Designing a minibinder against a Rieske protein

The target, a Rieske (2Fe-2S) protein from Pseudonocardiaceae: MVLVPLGDGAGASAWVVTAPDGRDVAVFRLDDGSLRAVQAACPHRAGPLAEGRLLQAGDGAADATIMCPSHWYRFSLETGRNMTMPGDGLACYPVVDHDGVPHAELPPPPVPSSWSERLRAHARGDV

The starting binder, 67 residues long: EIFRFLFRSDDRLEGVELFIEELDRRGKIDDKETFLQNARQNIDLFDSDEELERQIERNIRFHFGEA

Predicted starting complex, target first:
């Protein structure tokens, strides 16, 4: 588990923080003040989700939803589900309070990005 | 400037479809049909023509700002 501090966004309602391992996290502040943290890149074409349109209950959305600006896919910020059509969802990261500062809990970075890790995954039967 | 006046019709969705076709014609996207489907599902989520225009301009900046 990797804890990534989310900062305060300098007053913005959407911003990006970068984990120590280089993964970018999009952070959204909802109207009720709560935060949501998701992968920053749209799973379709890596569009910048933090620059998209945030939709909330005042916009008629049942879940808080982010619309990617590139191809207008919409994803639930609660579940990560693709709300526009069946397809890849978003990684959503739990937001926890650590010493009074909100953090996203990221899974360990994918180790099998190396060739030797892909071999080990194959040997286990995961591939 | 070249995309700000692509809306040649009162139909918001037709204007957006023409915009997406032009992006494809210019080689800026490679999955036009997916974008068209998303636009058809999302068109009623824009509160006003002004908001739609802002989202189109943002889209233009993402697709052309790297050129």
């Amino acid at each position: 588990m990797v804890l990534v501090p989310l900062g305060d966004g300098a007053g913005a309602s959407a911003w990006v923080v970068t984990a120590p391992d280089g993964r970018d996290v999009a952070v959204f502040r909802l109207d009720d003040g709560s935060l949501r943290a998701v992968q920053a890149a749209c799973p379709h074409r890596a569009g910048p989700l933090a620059e998209g349109r945030l939709l909330q209950a005042g916009d008629g959305a049942a879940d808080a939803t982010i619309m990617c600006p590139s191809h207008w896919y919409r994803f639930s910020l609660e579940t990560g589900r693709n709300m526009t059509m069946p397809g890849d969802g978003l990684a959503c990261y739990p937001v926890v309070d650590h010493d009074g500062v909100p953090h996203a809990e990221l899974p360990p970075p994918p180790v099998p990005s190396s060739w030797s890790e892909r071999l080990r995954a194959h040997a286990r039967g995961d591939v | 400037e070249i995309f700000r006046f692509l809306f040649r019709s009162d139909d918001r969705l037709e204007g957006v479809e023409l915009f997406i076709e032009e992006l494809d014609r210019r080689g800026k996207i490679d999955d036009k049909e997916t974008f068209l489907q998303n636009a058809r599902q999302n068109i009623d989520l824009f509160d006003s023509d002004e908001e739609l225009e802002r989202q189109i301009e943002r889209n233009i900046r993402f697709h052309f700002g790297e050129a």

The site centers on target Trp72, which meets all three binder helices. Around it lie the target's strand residues Arg53, Met67, Tyr73 and Arg74, and loops carrying His44, Arg45, Pro48, Pro69 to His71, Thr84 and Met85. All structures and binding outcomes here are computed from models, not measured. Each design edits the current lead, initially the starting binder.

What follows from changing binder phenylalanine 35 to leucine and phenylalanine 62 to tyrosine?

Prediction: Binding is essentially unchanged, and neither edit is kept. Leu35, in helix 2, covers target His71 and Trp72 as the ring did, suggesting that an aliphatic side chain suffices. Tyr62, in helix 3, stays on target Pro48 and adds Ser70.

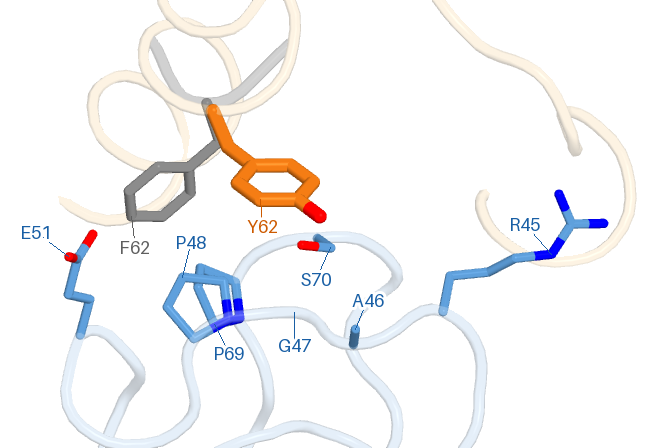
Phenylalanine 62 to tyrosine near target Pro48 and Ser70, with the old side chain gray, the new orange and the target blue. Here and below, any dashes link polar atoms that lie close in one sampled model; a bond that most other predictions lack is treated as absent in the text.

What about threonine 34 to glutamate with phenylalanine 62 to tyrosine?

Prediction: Affinity is about level, so the lead stands. In helix 2, Glu34 trades packing against target Tyr73 for hydrogen bonds to it and His44, while Tyr62 adds target Gly47 and Ser70. Exposed hydrogen bonds compete with water, which may limit their value.

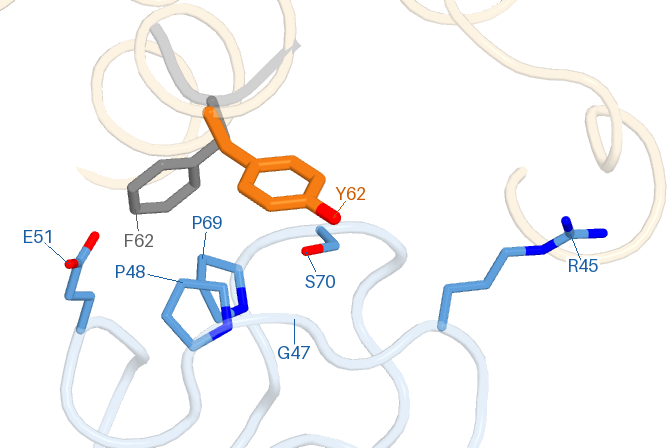
Phenylalanine 62 to tyrosine, with target Gly47, Pro48 and Ser70.

How do valine 16 to tyrosine and glutamate 51 to aspartate fare?

Prediction: The design binds more weakly and is dropped. Val16, in helix 1, touched target Trp72, and Glu51, in helix 3, formed a salt bridge with target Arg53. No reliable pose emerges, so crowding by the tyrosine is only a possibility.

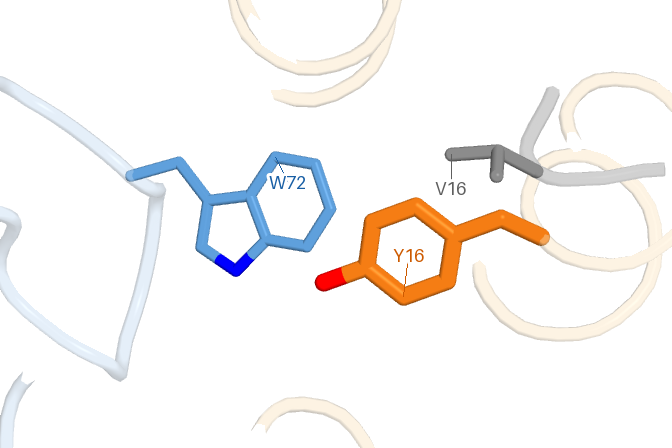
Valine 16 to tyrosine beside target Trp72.

What if glutamine 41 becomes asparagine and phenylalanine 46 becomes tryptophan?

Prediction: Binding holds roughly steady, and the lead stays. Gln41, in helix 2, hydrogen-bonded to the backbone of target Thr84, while loop residue Phe46 rested on target Met67 and Trp72. The new pose is too uncertain to interpret.

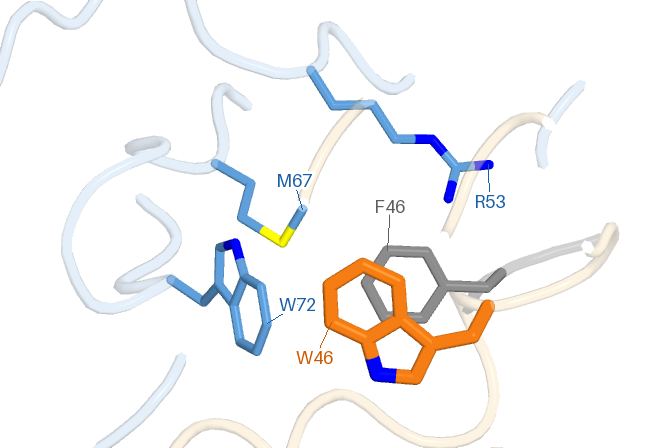
Phenylalanine 46 to tryptophan, with target Arg53, Met67 and Trp72.

What comes of aspartate 31 to leucine and leucine 45 to tyrosine?

Prediction: Affinity is similar, and neither edit carries forward. Leucine cannot reproduce loop residue Asp31's polar links to target His44, His71 and Arg45. Leu45, in helix 2, lay against target Arg74. Without a dependable pose, any compensation is unexplained.

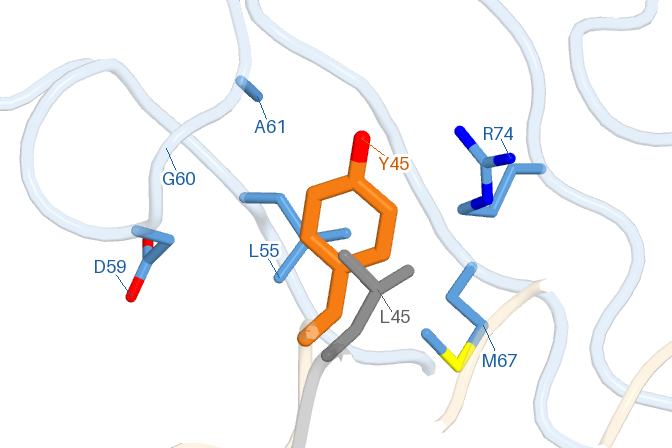
Leucine 45 to tyrosine, with target Leu55, Met67 and Arg74.

What happens with phenylalanine 35 to leucine, glutamine 37 to glutamate, glutamine 41 to arginine and histidine 63 to tyrosine?

Prediction: These edits strengthen binding, and the design becomes the current lead. In helix 3, Tyr63 keeps histidine's hydrogen bond to the target Ser70 backbone and adds one to His71. Leu35 and Arg41 preserve their predecessors' contacts, while Glu37 loses a faint touch on target Met85. Tyrosine's longer reach may help, but no edit is isolated.

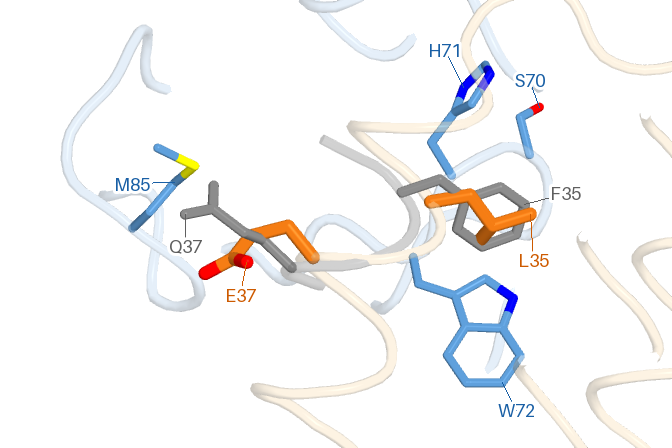
Phenylalanine 35 to leucine and glutamine 37 to glutamate, with target His71, Trp72 and Met85.

How about phenylalanine 46 to tryptophan, glutamate 51 to glutamine, leucine 52 to methionine and phenylalanine 62 to arginine?

Prediction: Affinity is lower, and the lead is retained. Gln51 lacks the charge that paired with target Arg53, and Arg62 removes the ring from target Pro48 and Ser70. Phe46 and, lightly, Leu52 had bordered target Trp72. The pose is unresolved, so the cause remains open.

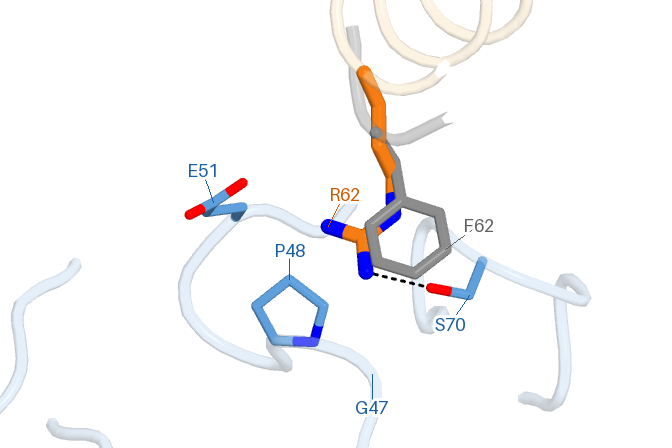
Phenylalanine 62 to arginine near target Pro48 and Ser70.

What do glutamate 37 to arginine and asparagine 59 to serine do?

Prediction: The design binds much more tightly and becomes the current lead. Glu37 had no lasting contact, whereas Arg37 reaches from helix 2 to hydrogen-bond with target Tyr73 and lie against Met85. In helix 3, Ser59 keeps hydrogen bonds to target Trp72 and the Pro69 backbone but gives up the Ser70 bond and packing against Trp72. Arginine's reach and serine's compactness could both contribute.

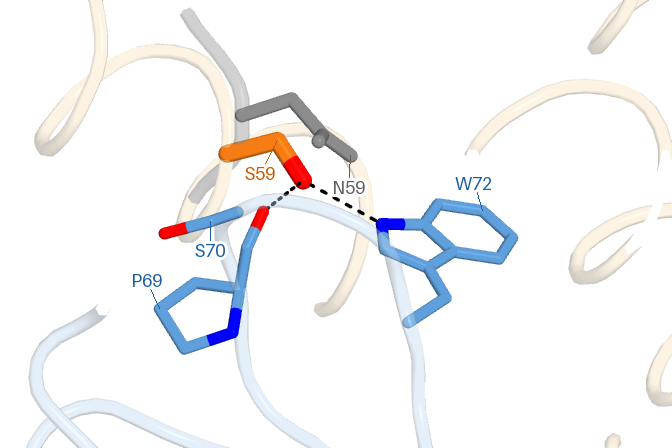
Asparagine 59 to serine, with target Pro69, Ser70 and Trp72.

What if aspartate 30 becomes glutamate and arginine 58 becomes isoleucine?

Prediction: Binding is far weaker, so both edits are discarded. Loop residue Asp30 paired with target Arg45 and hydrogen-bonded to His71. Arg58, in helix 3, lay along target Gly52 and Arg53 despite the like charge. Altered reach at either position could matter, but there is no trustworthy pose to check.

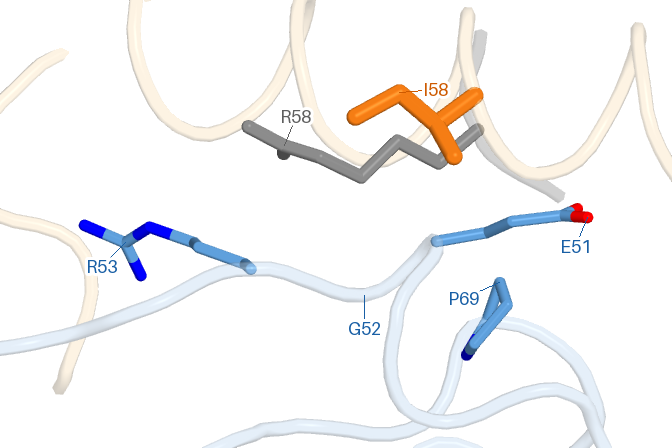
Arginine 58 to isoleucine, laid onto the earlier design's pose, near target Gly52 and Arg53.

How does the binder respond to glutamate 51 to tryptophan and isoleucine 56 to tyrosine?

Prediction: Affinity falls sharply, and the lead stands. Trp51 spreads over target Arg53, Leu55 and Met67 but forfeits the salt bridge. Tyr56, in helix 3, loses isoleucine's contact with target Trp72, and binder Asp31 and Thr34 leave target His44. The added bulk seems to disturb the wider fit.

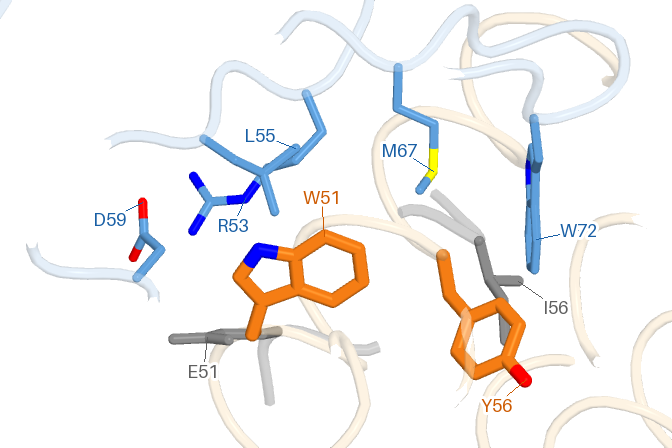
Glutamate 51 to tryptophan and isoleucine 56 to tyrosine, with target Arg53, Leu55, Met67 and Trp72.

What results from arginine 41 to glutamate and tyrosine 63 to aspartate?

Prediction: The pair weakens binding and is set aside. Glu41 still touches target Thr84, and Asp63 only grazes target Ser70, but both lose their hydrogen bonds to the backbone. A likely reason is that carboxylates cannot donate to backbone carbonyls.

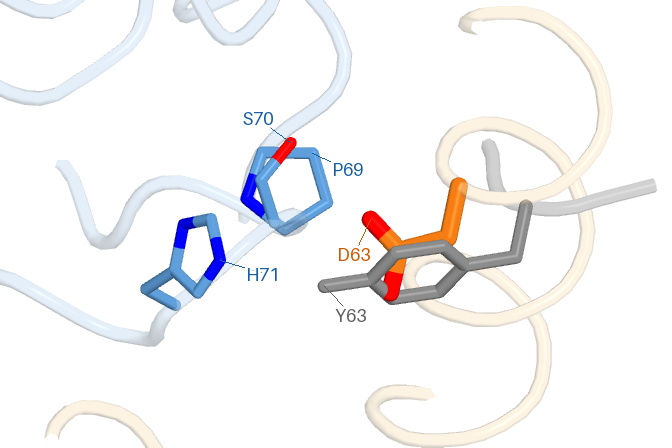
Tyrosine 63 to aspartate, with target Pro69, Ser70 and His71.

What about arginine 58 to tryptophan with phenylalanine 62 to asparagine?

Prediction: This design binds more weakly, leaving the lead in place. Trp58 removes the like-charge pairing with target Arg53 and adds contact with Pro69. Asn62 hydrogen-bonds to that proline's backbone but abandons target Pro48 and Ser70. Binder Asp31 and Thr34 also leave target His44, and these losses may outweigh the gains.

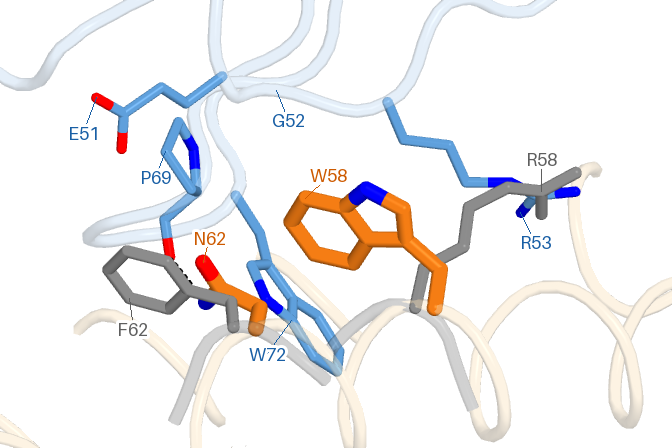
Arginine 58 to tryptophan and phenylalanine 62 to asparagine, with the old binder laid onto the new pose, near target Gly52, Arg53 and Pro69.

What is the effect of leucine 36 to arginine and glutamate 66 to arginine?

Prediction: Affinity is higher, making this the current lead. Position 36, in helix 2, has no stable target contact before or after. Arg66, in the binder's tail, now brushes target Pro48 and Glu51. Reversing the charge near that glutamate may help, though the contacts explain little.

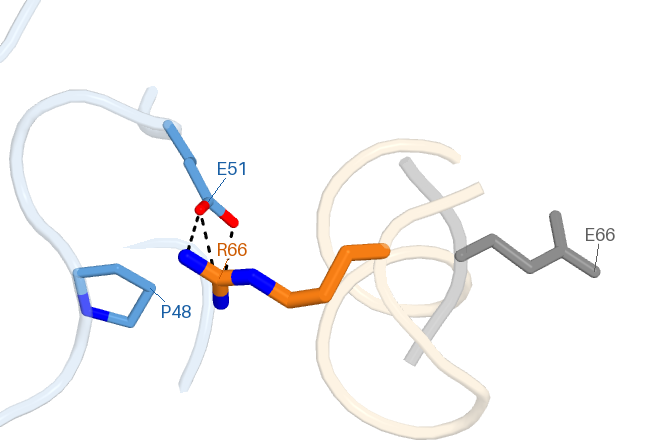
Glutamate 66 to arginine near target Pro48 and Glu51.

What follows from phenylalanine 5 to leucine and leucine 45 to alanine?

Prediction: These edits greatly weaken binding and are not kept. Loop position 5 stays clear of the target. Leu45 lay against target Leu55 and Arg74, whereas Ala45 scarcely reaches Arg74, and binder Phe46 loses target Arg53. Lost hydrophobic packing is plausible, although position 5 could affect the binder's fold.

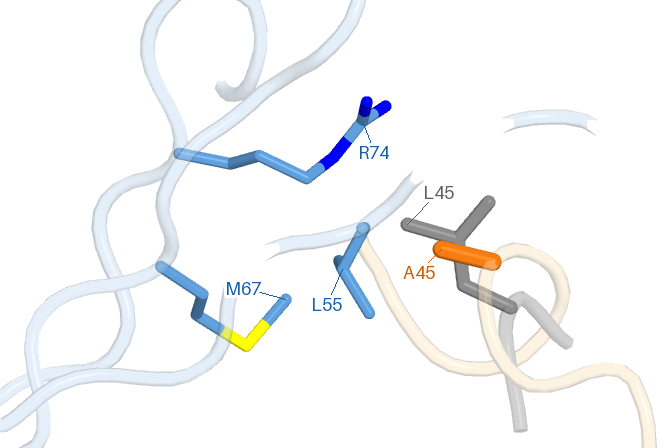
Leucine 45 to alanine, with target Leu55, Met67 and Arg74.

What if aspartate 31 becomes arginine and asparagine 38 becomes tryptophan?

Prediction: The design binds far more weakly and is dropped. Asp31 hydrogen-bonded to target His44. Asn38, in helix 2, bonded to the target His71 backbone amid Trp72, Tyr73 and Thr84. Tryptophan may not fit there, and Arg31 may repel target Arg45, but the uncertain pose confirms neither.

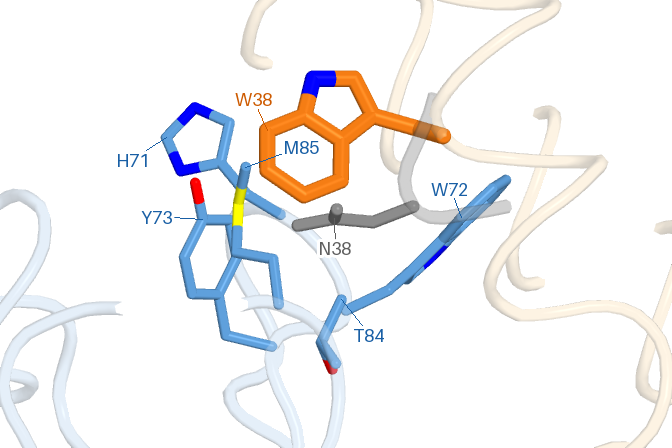
Asparagine 38 to tryptophan, with target His71, Trp72, Tyr73 and Thr84.

How do glutamate 51 to aspartate and tyrosine 63 to methionine compare?

Prediction: Affinity is lower, so the lead holds. Asp51 keeps the salt bridge to target Arg53. Met63 still touches target Ser70 but cannot hydrogen-bond to its backbone as tyrosine did. That loss is the visible suspect, although the shorter acid may also cost something.

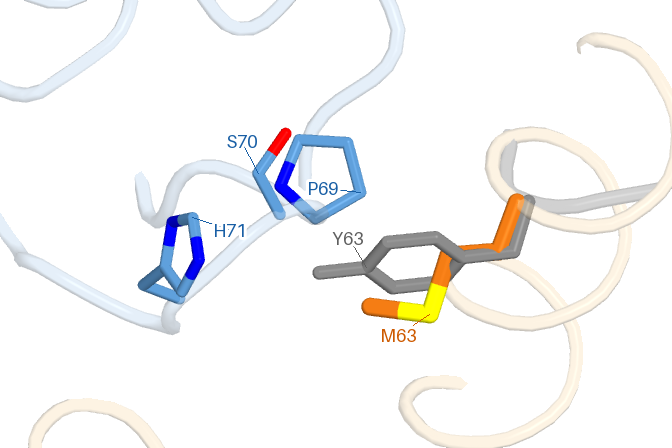
Tyrosine 63 to methionine, with target Pro69, Ser70 and His71.

What comes of leucine 6 to serine and isoleucine 56 to leucine?

Prediction: The design binds more tightly and becomes the current lead. Loop position 6 makes no persistent target contact either way. Leu56 meets target Trp72 as isoleucine did, and binder Asn42 gains a hydrogen bond to target Thr84. Leucine may suit the helix better, but the contacts do not settle the cause.

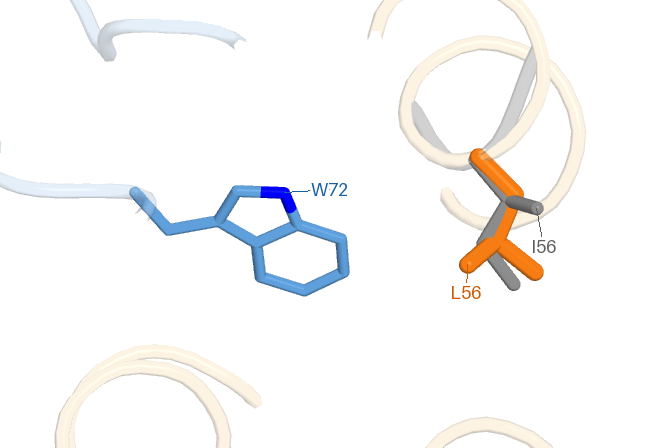
Isoleucine 56 to leucine beside target Trp72.

That design is the best overall, with a confidently modeled interface and predicted affinity far above the start: EIFRFSFRSDDRLEGVELFIEELDRRGKIDDKETLRRNARRNIDLFDSDEELERQLERSIRFYFGRA

It carries Ser6, Leu35, Arg36, Arg37, Arg41, Leu56, Ser59, Tyr63 and Arg66.

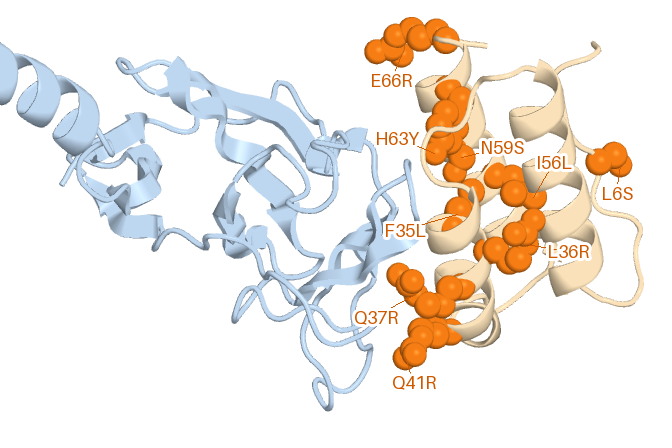
The final complex, target pale blue and binder pale orange, with side chains that differ from the start as orange spheres.

Because edits came in groups, the lessons for single positions are inferences. The predictions favor a hydrophobic cradle for target Trp72, built from binder Val16, Leu35, Ala39, Phe46, Leu52 and Leu56, with Leu45 against target Leu55 and Arg74 and an aromatic ring at 62 over target Pro48. They favor hydrogen-bond donors facing the target's backbone at binder positions 38, 41, 42, 59 and 63, and a long arginine at 37 reaching target Tyr73 and Met85. Binder Asp30 and Glu51 supply acids for target Arg45 and Arg53.

The predictions argue against large aromatics at binder positions 16, 38, 51 and 56, shrinking Leu45, replacing Arg58, removing the ring at 62, and placing side chains that cannot donate a hydrogen bond at 41 or 63.